# Fitting a helical minibinder to a DUF1579 protein

A proline sits in a loop beside the strands of the target, a DUF1579 domain-containing protein from the FCB group of bacteria. The starting minibinder, 84 residues long, lays its third and fourth helices against this surface.

Target sequence: MHKHKAGPIFVALVVWLGWSATSAEARERIEFESVHINMVTSFDTLIVGDNADRFIALMRAQGAGRRISGPVEPPYSIEIWGTGDYADGMGEETGYGKFIFEDGSAFFEEWTGTAQNNRAVGTAIYYDGSGRFEGMTGGSNWDCTSMGDRFSCDVEGWIEVP

Starting binder: DDEEIEEKILKMIKEHIDNPDKVIEELKENVDKLSEDSVYRILFEFIITMSEAYGPDSEEYREHLQKMMDIIMDYLDRKEEEEE

Computed backbone of the complex, before any changes:
Amino acid sequence: MHKHKAGPIFVALVVWLGWSATSAEARERIEFESVHINMVTSFDTLIVGDNADRFIALMRAQGAGRRISGPVEPPYSIEIWGTGDYADGMGEETGYGKFIFEDGSAFFEEWTGTAQNNRAVGTAIYYDGSGRFEGMTGGSNWDCTSMGDRFSCDVEGWIEVP
Amino acid sequence: DDEEIEEKILKMIKEHIDNPDKVIEELKENVDKLSEDSVYRILFEFIITMSEAYGPDSEEYREHLQKMMDIIMDYLDRKEEEEE
């Protein structure tokens, strides 16, 4: 089966859009590091058969974050929606997040990662910016450690605003 | 003493929903007396209580969360430096 999303090049139609967005409009790339601290507020599972070590899950979390390098930002709020597929203490996770900054500007992320032994690592793509983030693109690498219902993430990211 | 301070602040979160600055100032005055676990419990009780009361998208919640987080993240950074 060779069906895939057109990757970085959608069908011929999209080539122009990709070209117009690349070199001239990437001048305000902002790179940063952040720390996020979060609490799981709900965690619902579907256990597969009778094996409690194999399950799928739906998760919500809330938290806050701040920059530790890059342009200064006041702390911002975080909401997280996630799902995962777990076996034997390991899993593949995916979900969404929303970041709301002090001035009300916001953006979303779509994230994916892998979990093992109270640690999860992954990436995110930023989208749907509003306020000062209107039209933004970006992404991150993240590395989280959990203790009970809490988890803390080191985030390395970038944003580009038109 | 630590447990007494934490218990007082947790109670204040529920008693001062209409004036979160009272909670924030009490934490600011006492944060160095608290364990890391106490600080996390206070933060998350504040987040849950205030986001429910004001809405997570409200300006009032954002302003108070920012103040709370300034205190807590400064504390956590100082504790990390002490461990190194």

All structures here are predicted, and the effect of each change is inferred from computation rather than measured. Each round alters the template, meaning the best binder so far. Residues belong to the binder unless marked as the target's.

## The two helices against the strands

What does R41N+S51T do to the starting design? It improves the modelled interface and becomes the template. T51 keeps the serine's hydrogen bond to target Q62, position 41 has no lasting contact either way, and Y61 now meets target S77. These contacts do not single out a cause.

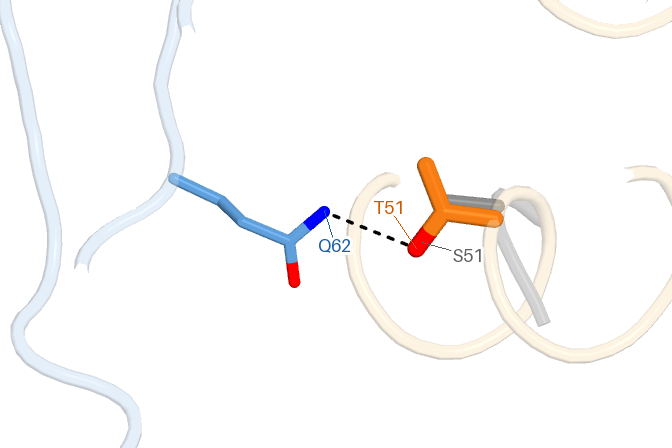
S51T beside target Q62, with the old side chain gray, the new one orange and the target blue. Here and below, any dashes link polar atoms that lie close in one sampled model; the text goes by what most predictions agree on, which may be fewer bonds.

How do two aromatic rings, I48Y+M73F, fare? The modelled interface improves greatly, and both are kept. Position 48 moves from target T41 to M39. Where M73 touched target I37 and R66, F73 covers target A64, G65, R66 and P75, plausibly because small residues leave room for a flat ring. The binder shifts, and an N41 hydrogen bond replaces the D37 salt bridge at target R150.

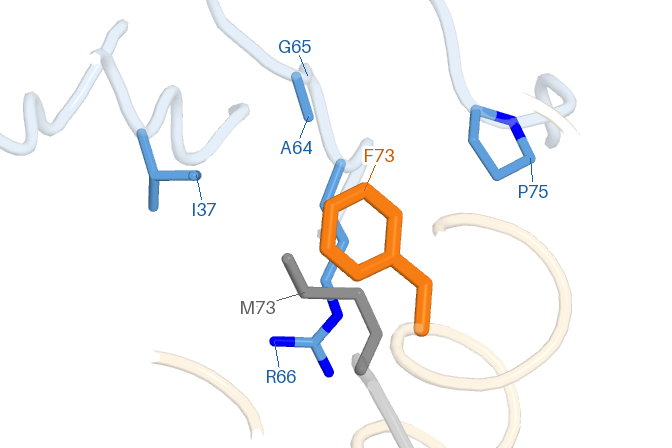
M73F with target I37, A64, G65, R66 and P75.

What follows from T51S+F73Y? The modelled interface deteriorates sharply, so the template stands. S51 hydrogen-bonds to target Q62 and Y73 to the backbone of target R66, but the ring leaves target A64 and Y48 loses target M39 as the binder moves. The new bonds may not repay the lost packing.

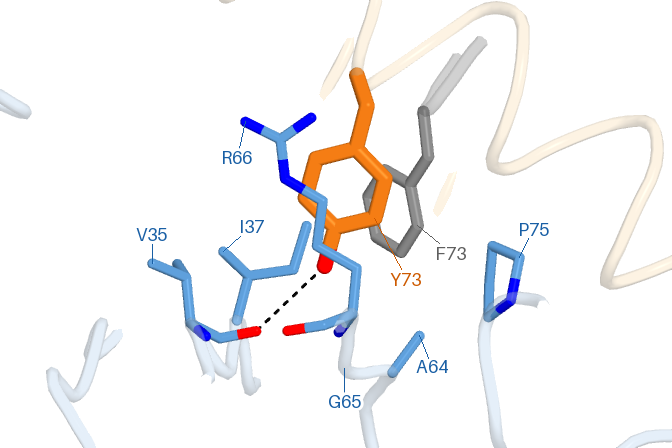
F73Y with target V35, I37, A64, G65, R66 and P75.

## Helix 4 and its neighbours

Does Y61H+D77Q help or hurt? It is discarded, as the modelled interface deteriorates severely. In the template, Y61 grazes target Q62 and G63, while D77 forms a salt bridge with target R66. Neutral glutamine cannot supply that charge, but the variant's placement is too uncertain to read new contacts.

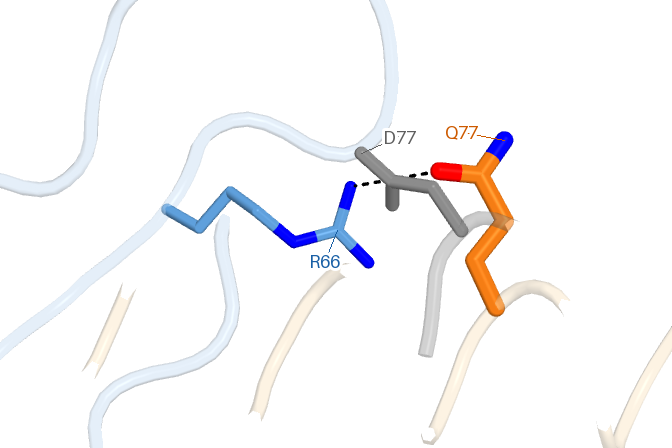
D77Q beside target R66.

And L43Q+Y61D? Here too the modelled interface deteriorates greatly, and the template stays. L43 had rested on target I37, and the new binder cannot be placed reliably. Two more polar side chains may disturb packing against the target or within the binder itself.

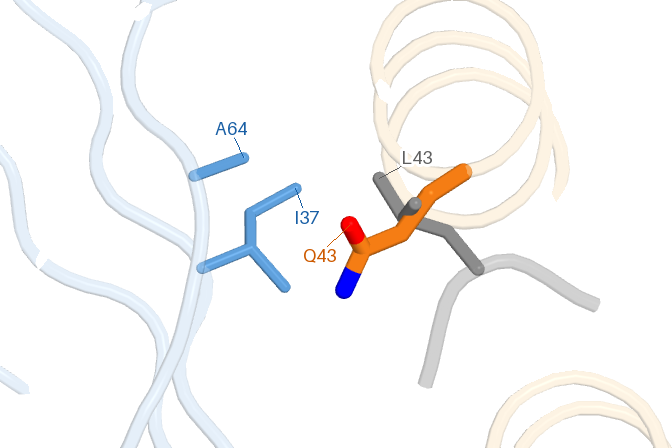
L43Q with target I37 and A64.

What about a pair of phenylalanines, Y61F+L76F? The modelled interface deteriorates steeply, and neither is kept. F61 reaches target S77, but F76 gives up the leucine's contact with target R66. The binder also shifts, separating N41 from target R150 and Y48 from target M39. Either change could be responsible.

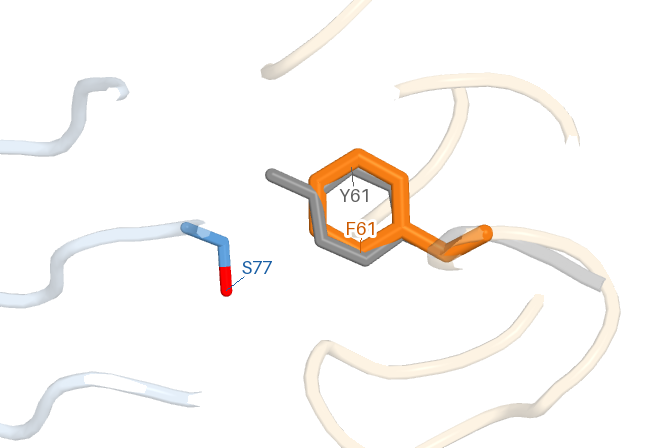
Y61F near target S77, with the old binder laid onto the new pose.

## Around the target's proline loop

How does the design respond to R62L+Q66F? Its modelled interface improves, giving a new template. L62 lies against target I100 as the arginine did. F66 trades a hydrogen bond to the backbone of target P75 for contact with target Y76 and F101, while still touching target E102. A ring plausibly suits those aromatic neighbours.

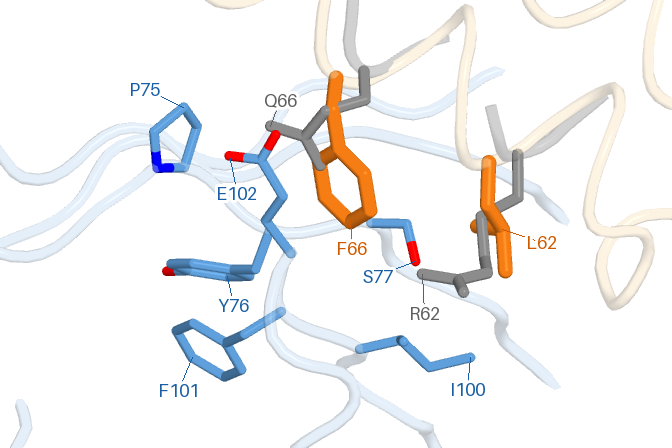
Q66F and R62L with target P75, Y76, S77, I100, F101 and E102.

What happens when two side chains shrink, in F44L+M69A? The modelled interface improves, and both carry forward. L44 retains the phenylalanine's contacts with target I37, N38, M39 and R150. A69 lets go of target A64 and Y76 but keeps target P75, which F66 and D70 now touch too. Alanine may let the helix settle closer to the proline.

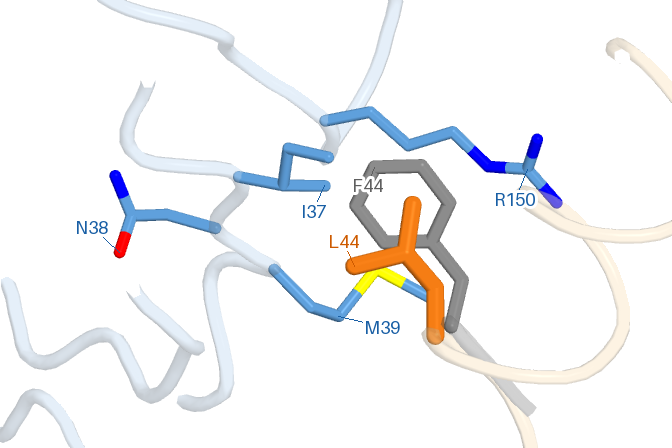
F44L with target I37, N38, M39 and R150.

Does L10E+D70H make a difference? The modelled interface stays about level, and the template remains. Position 10, in helix 1, makes no steady contact. D70 put a negative charge near target E102, whereas H70 hydrogen-bonds to it and adds contact with target P74. The contacts do not explain why this brings no gain.

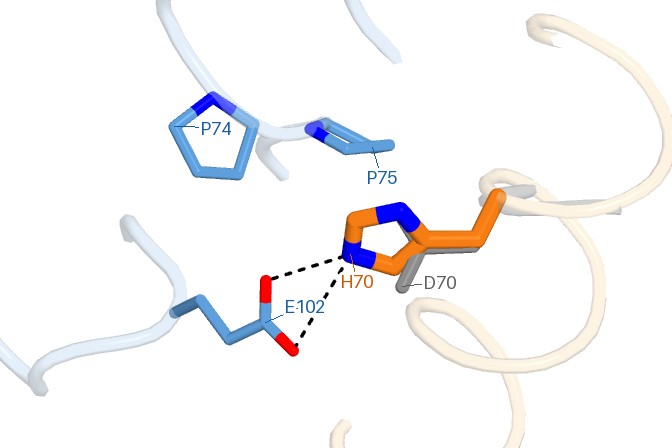
D70H with target P74, P75 and E102.

What if the pairing is D70H+I72V? Again the modelled interface is essentially unchanged, and the pair is left behind. H70 bonds to target E102 as before, while neither side chain at 72 engages the target.

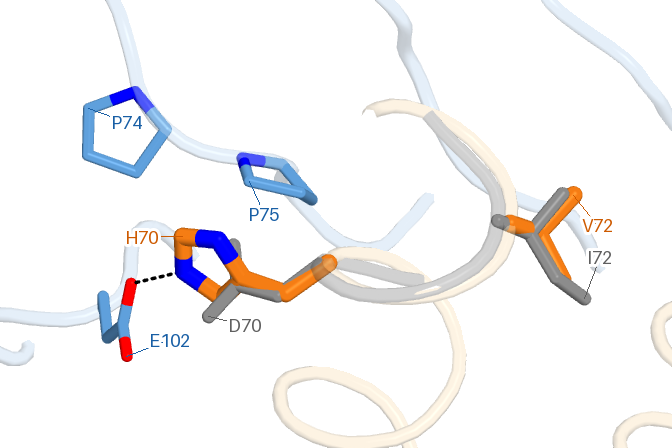
D70H and I72V with target P74, P75 and E102.

And with E6L+D70H? The modelled interface holds steady, as does the template. Position 6 stays out of contact, and H70 repeats its bond to target E102. With three different partners giving the same result, the histidine appears neutral.

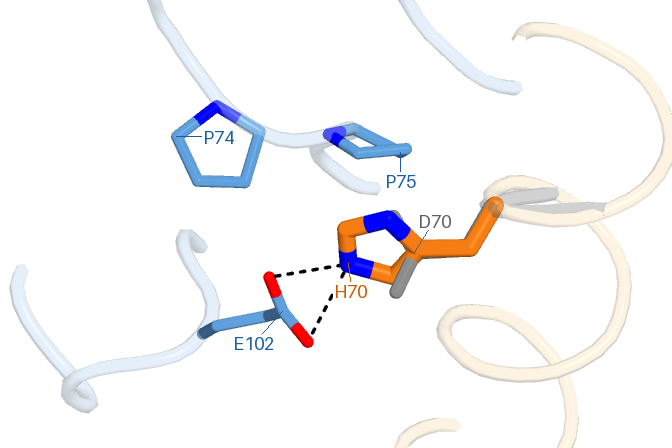
D70H beside target P74, P75 and E102.

Where does A69M+D77H lead? The modelled interface deteriorates, and both are dropped. Methionine regains target A64 and Y76, but F66 and D70 come off target P75, consistent with a bulky residue propping the helix away. H77 also loses the salt bridge to target R66, so the cause may be shared.

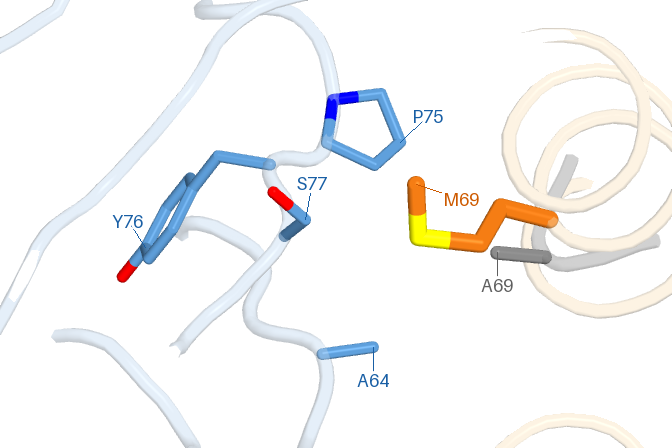
A69M with target A64, P75, Y76 and S77.

## Helix 3 and its surroundings

What comes of Y48F+L76F? The modelled interface deteriorates markedly, leaving the template in place. Without its hydroxyl, the ring at 48 only brushes target M39 and T41. F76 skims target I37 and R66, where leucine sat against that arginine. Looser packing at either position could account for the loss.

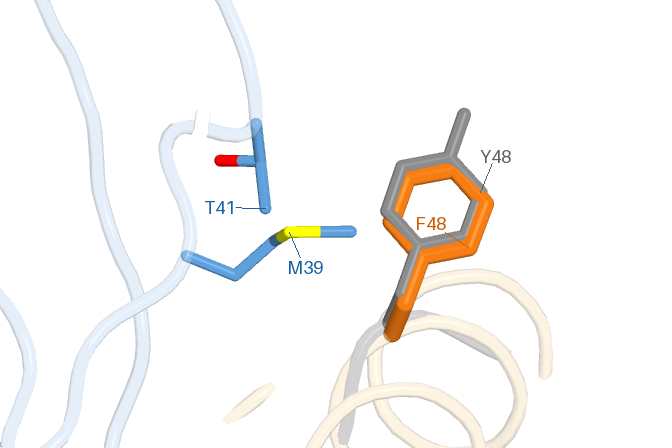
Y48F with target M39 and T41.

How do two tyrosines, L44Y+F73Y, compare? The modelled interface is much the same, so they are not adopted. Y44 keeps the leucine's partners, while Y73 loses target I37 and A64. Tyrosine at 73 is therefore not always costly, and its effect may depend on the surrounding sequence.

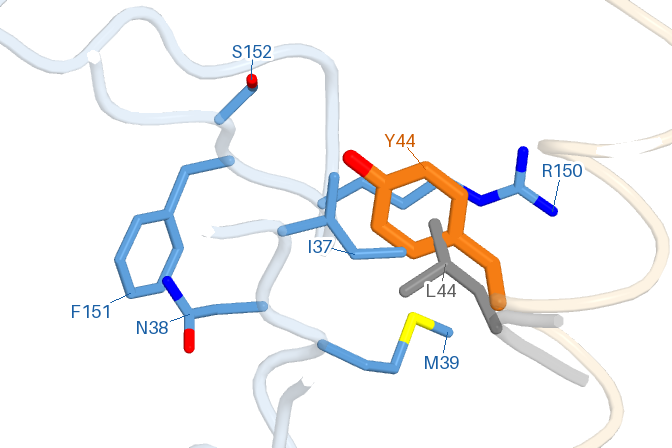
L44Y with target I37, N38, M39, R150, F151 and S152.

What is the effect of Y40L+L65H? The modelled interface deteriorates heavily, and the pair is set aside. L40 still touches target I37. H65 reaches beyond target S77 to target A64 and Y76, bonding to the latter's backbone, but F66 loses target P75 and L76 loses target R66. Accommodating histidine may unseat helix 4, although Y40L could also matter.

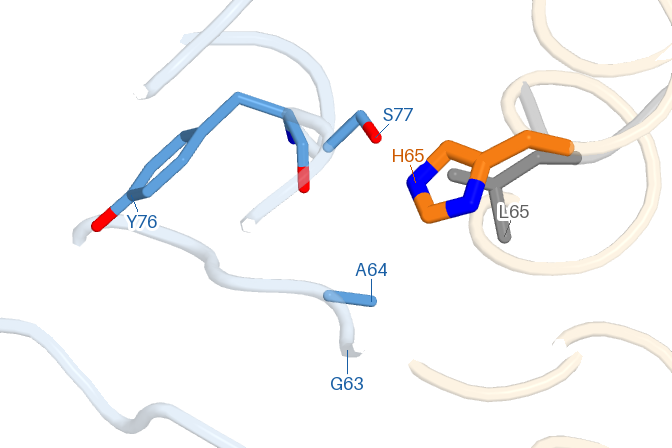
L65H with target G63, A64, Y76 and S77.

What if one side chain grows and another shrinks, as in Y40W+Y48T? The modelled interface deteriorates by a wide margin, and the template holds. W40 spreads from target I37 onto R150, F151 and S152, while T48 loses target M39 and scarcely reaches target T41. Extra contact at 40 apparently cannot replace the tyrosine at 48.

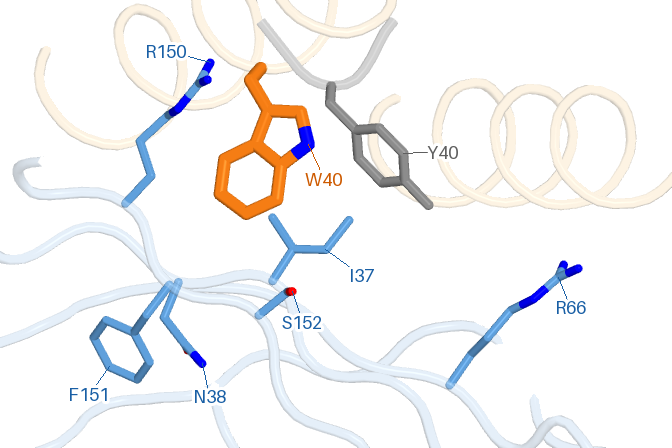
Y40W with target I37, N38, R66, R150, F151 and S152.

How does Y40S+P56R turn out? The modelled interface deteriorates, so neither is retained. S40 has only a glancing contact with target I37. In the loop, R56 turns proline's packing into a hydrogen bond with target Q62 and a salt bridge with target E79, but it approaches the positive target R60. Repulsion or lost packing may outweigh those bonds.

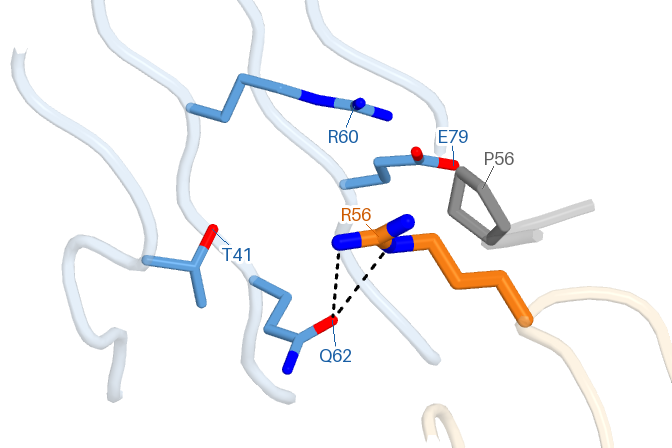
P56R with target T41, R60, Q62 and E79.

## The whole interface

The best design carries R41N+F44L+I48Y+S51T+R62L+Q66F+M69A+M73F. Its modelled interface improves greatly on the start and is predicted with confidence.

Final binder: DDEEIEEKILKMIKEHIDNPDKVIEELKENVDKLSEDSVYNILLEFIYTMTEAYGPDSEEYLEHLFKMADIIFDYLDRKEEEEE

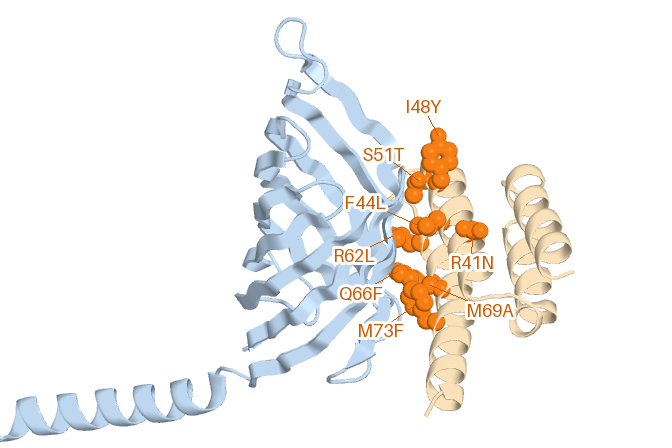
The final complex, with the target pale blue, the binder pale orange and side chains that differ from the start as orange spheres.

The predictions favor broad, mostly nonpolar packing, although paired changes leave individual contributions uncertain. On helix 3, that means Y40 on target I37, a sizeable side chain such as leucine at 44, and Y48 across target M39 and T41. N41 bonds to target R150, and T51 and P56 rest on target Q62. On helix 4, they favor L62 on target I100, L65 on target S77, and phenylalanines at 66 and 73 flanking a small A69 around target P75. Target R66 takes packing from L76 and negative charge from D77 and E80.

The predictions argue against phenylalanine at 76 and against replacing Y40, Y48, D77 or even the lightly engaged Y61, since the modelled interface deteriorates in every round that does so. They also discourage adding hydrogen bonds or salt bridges at the expense of existing packing.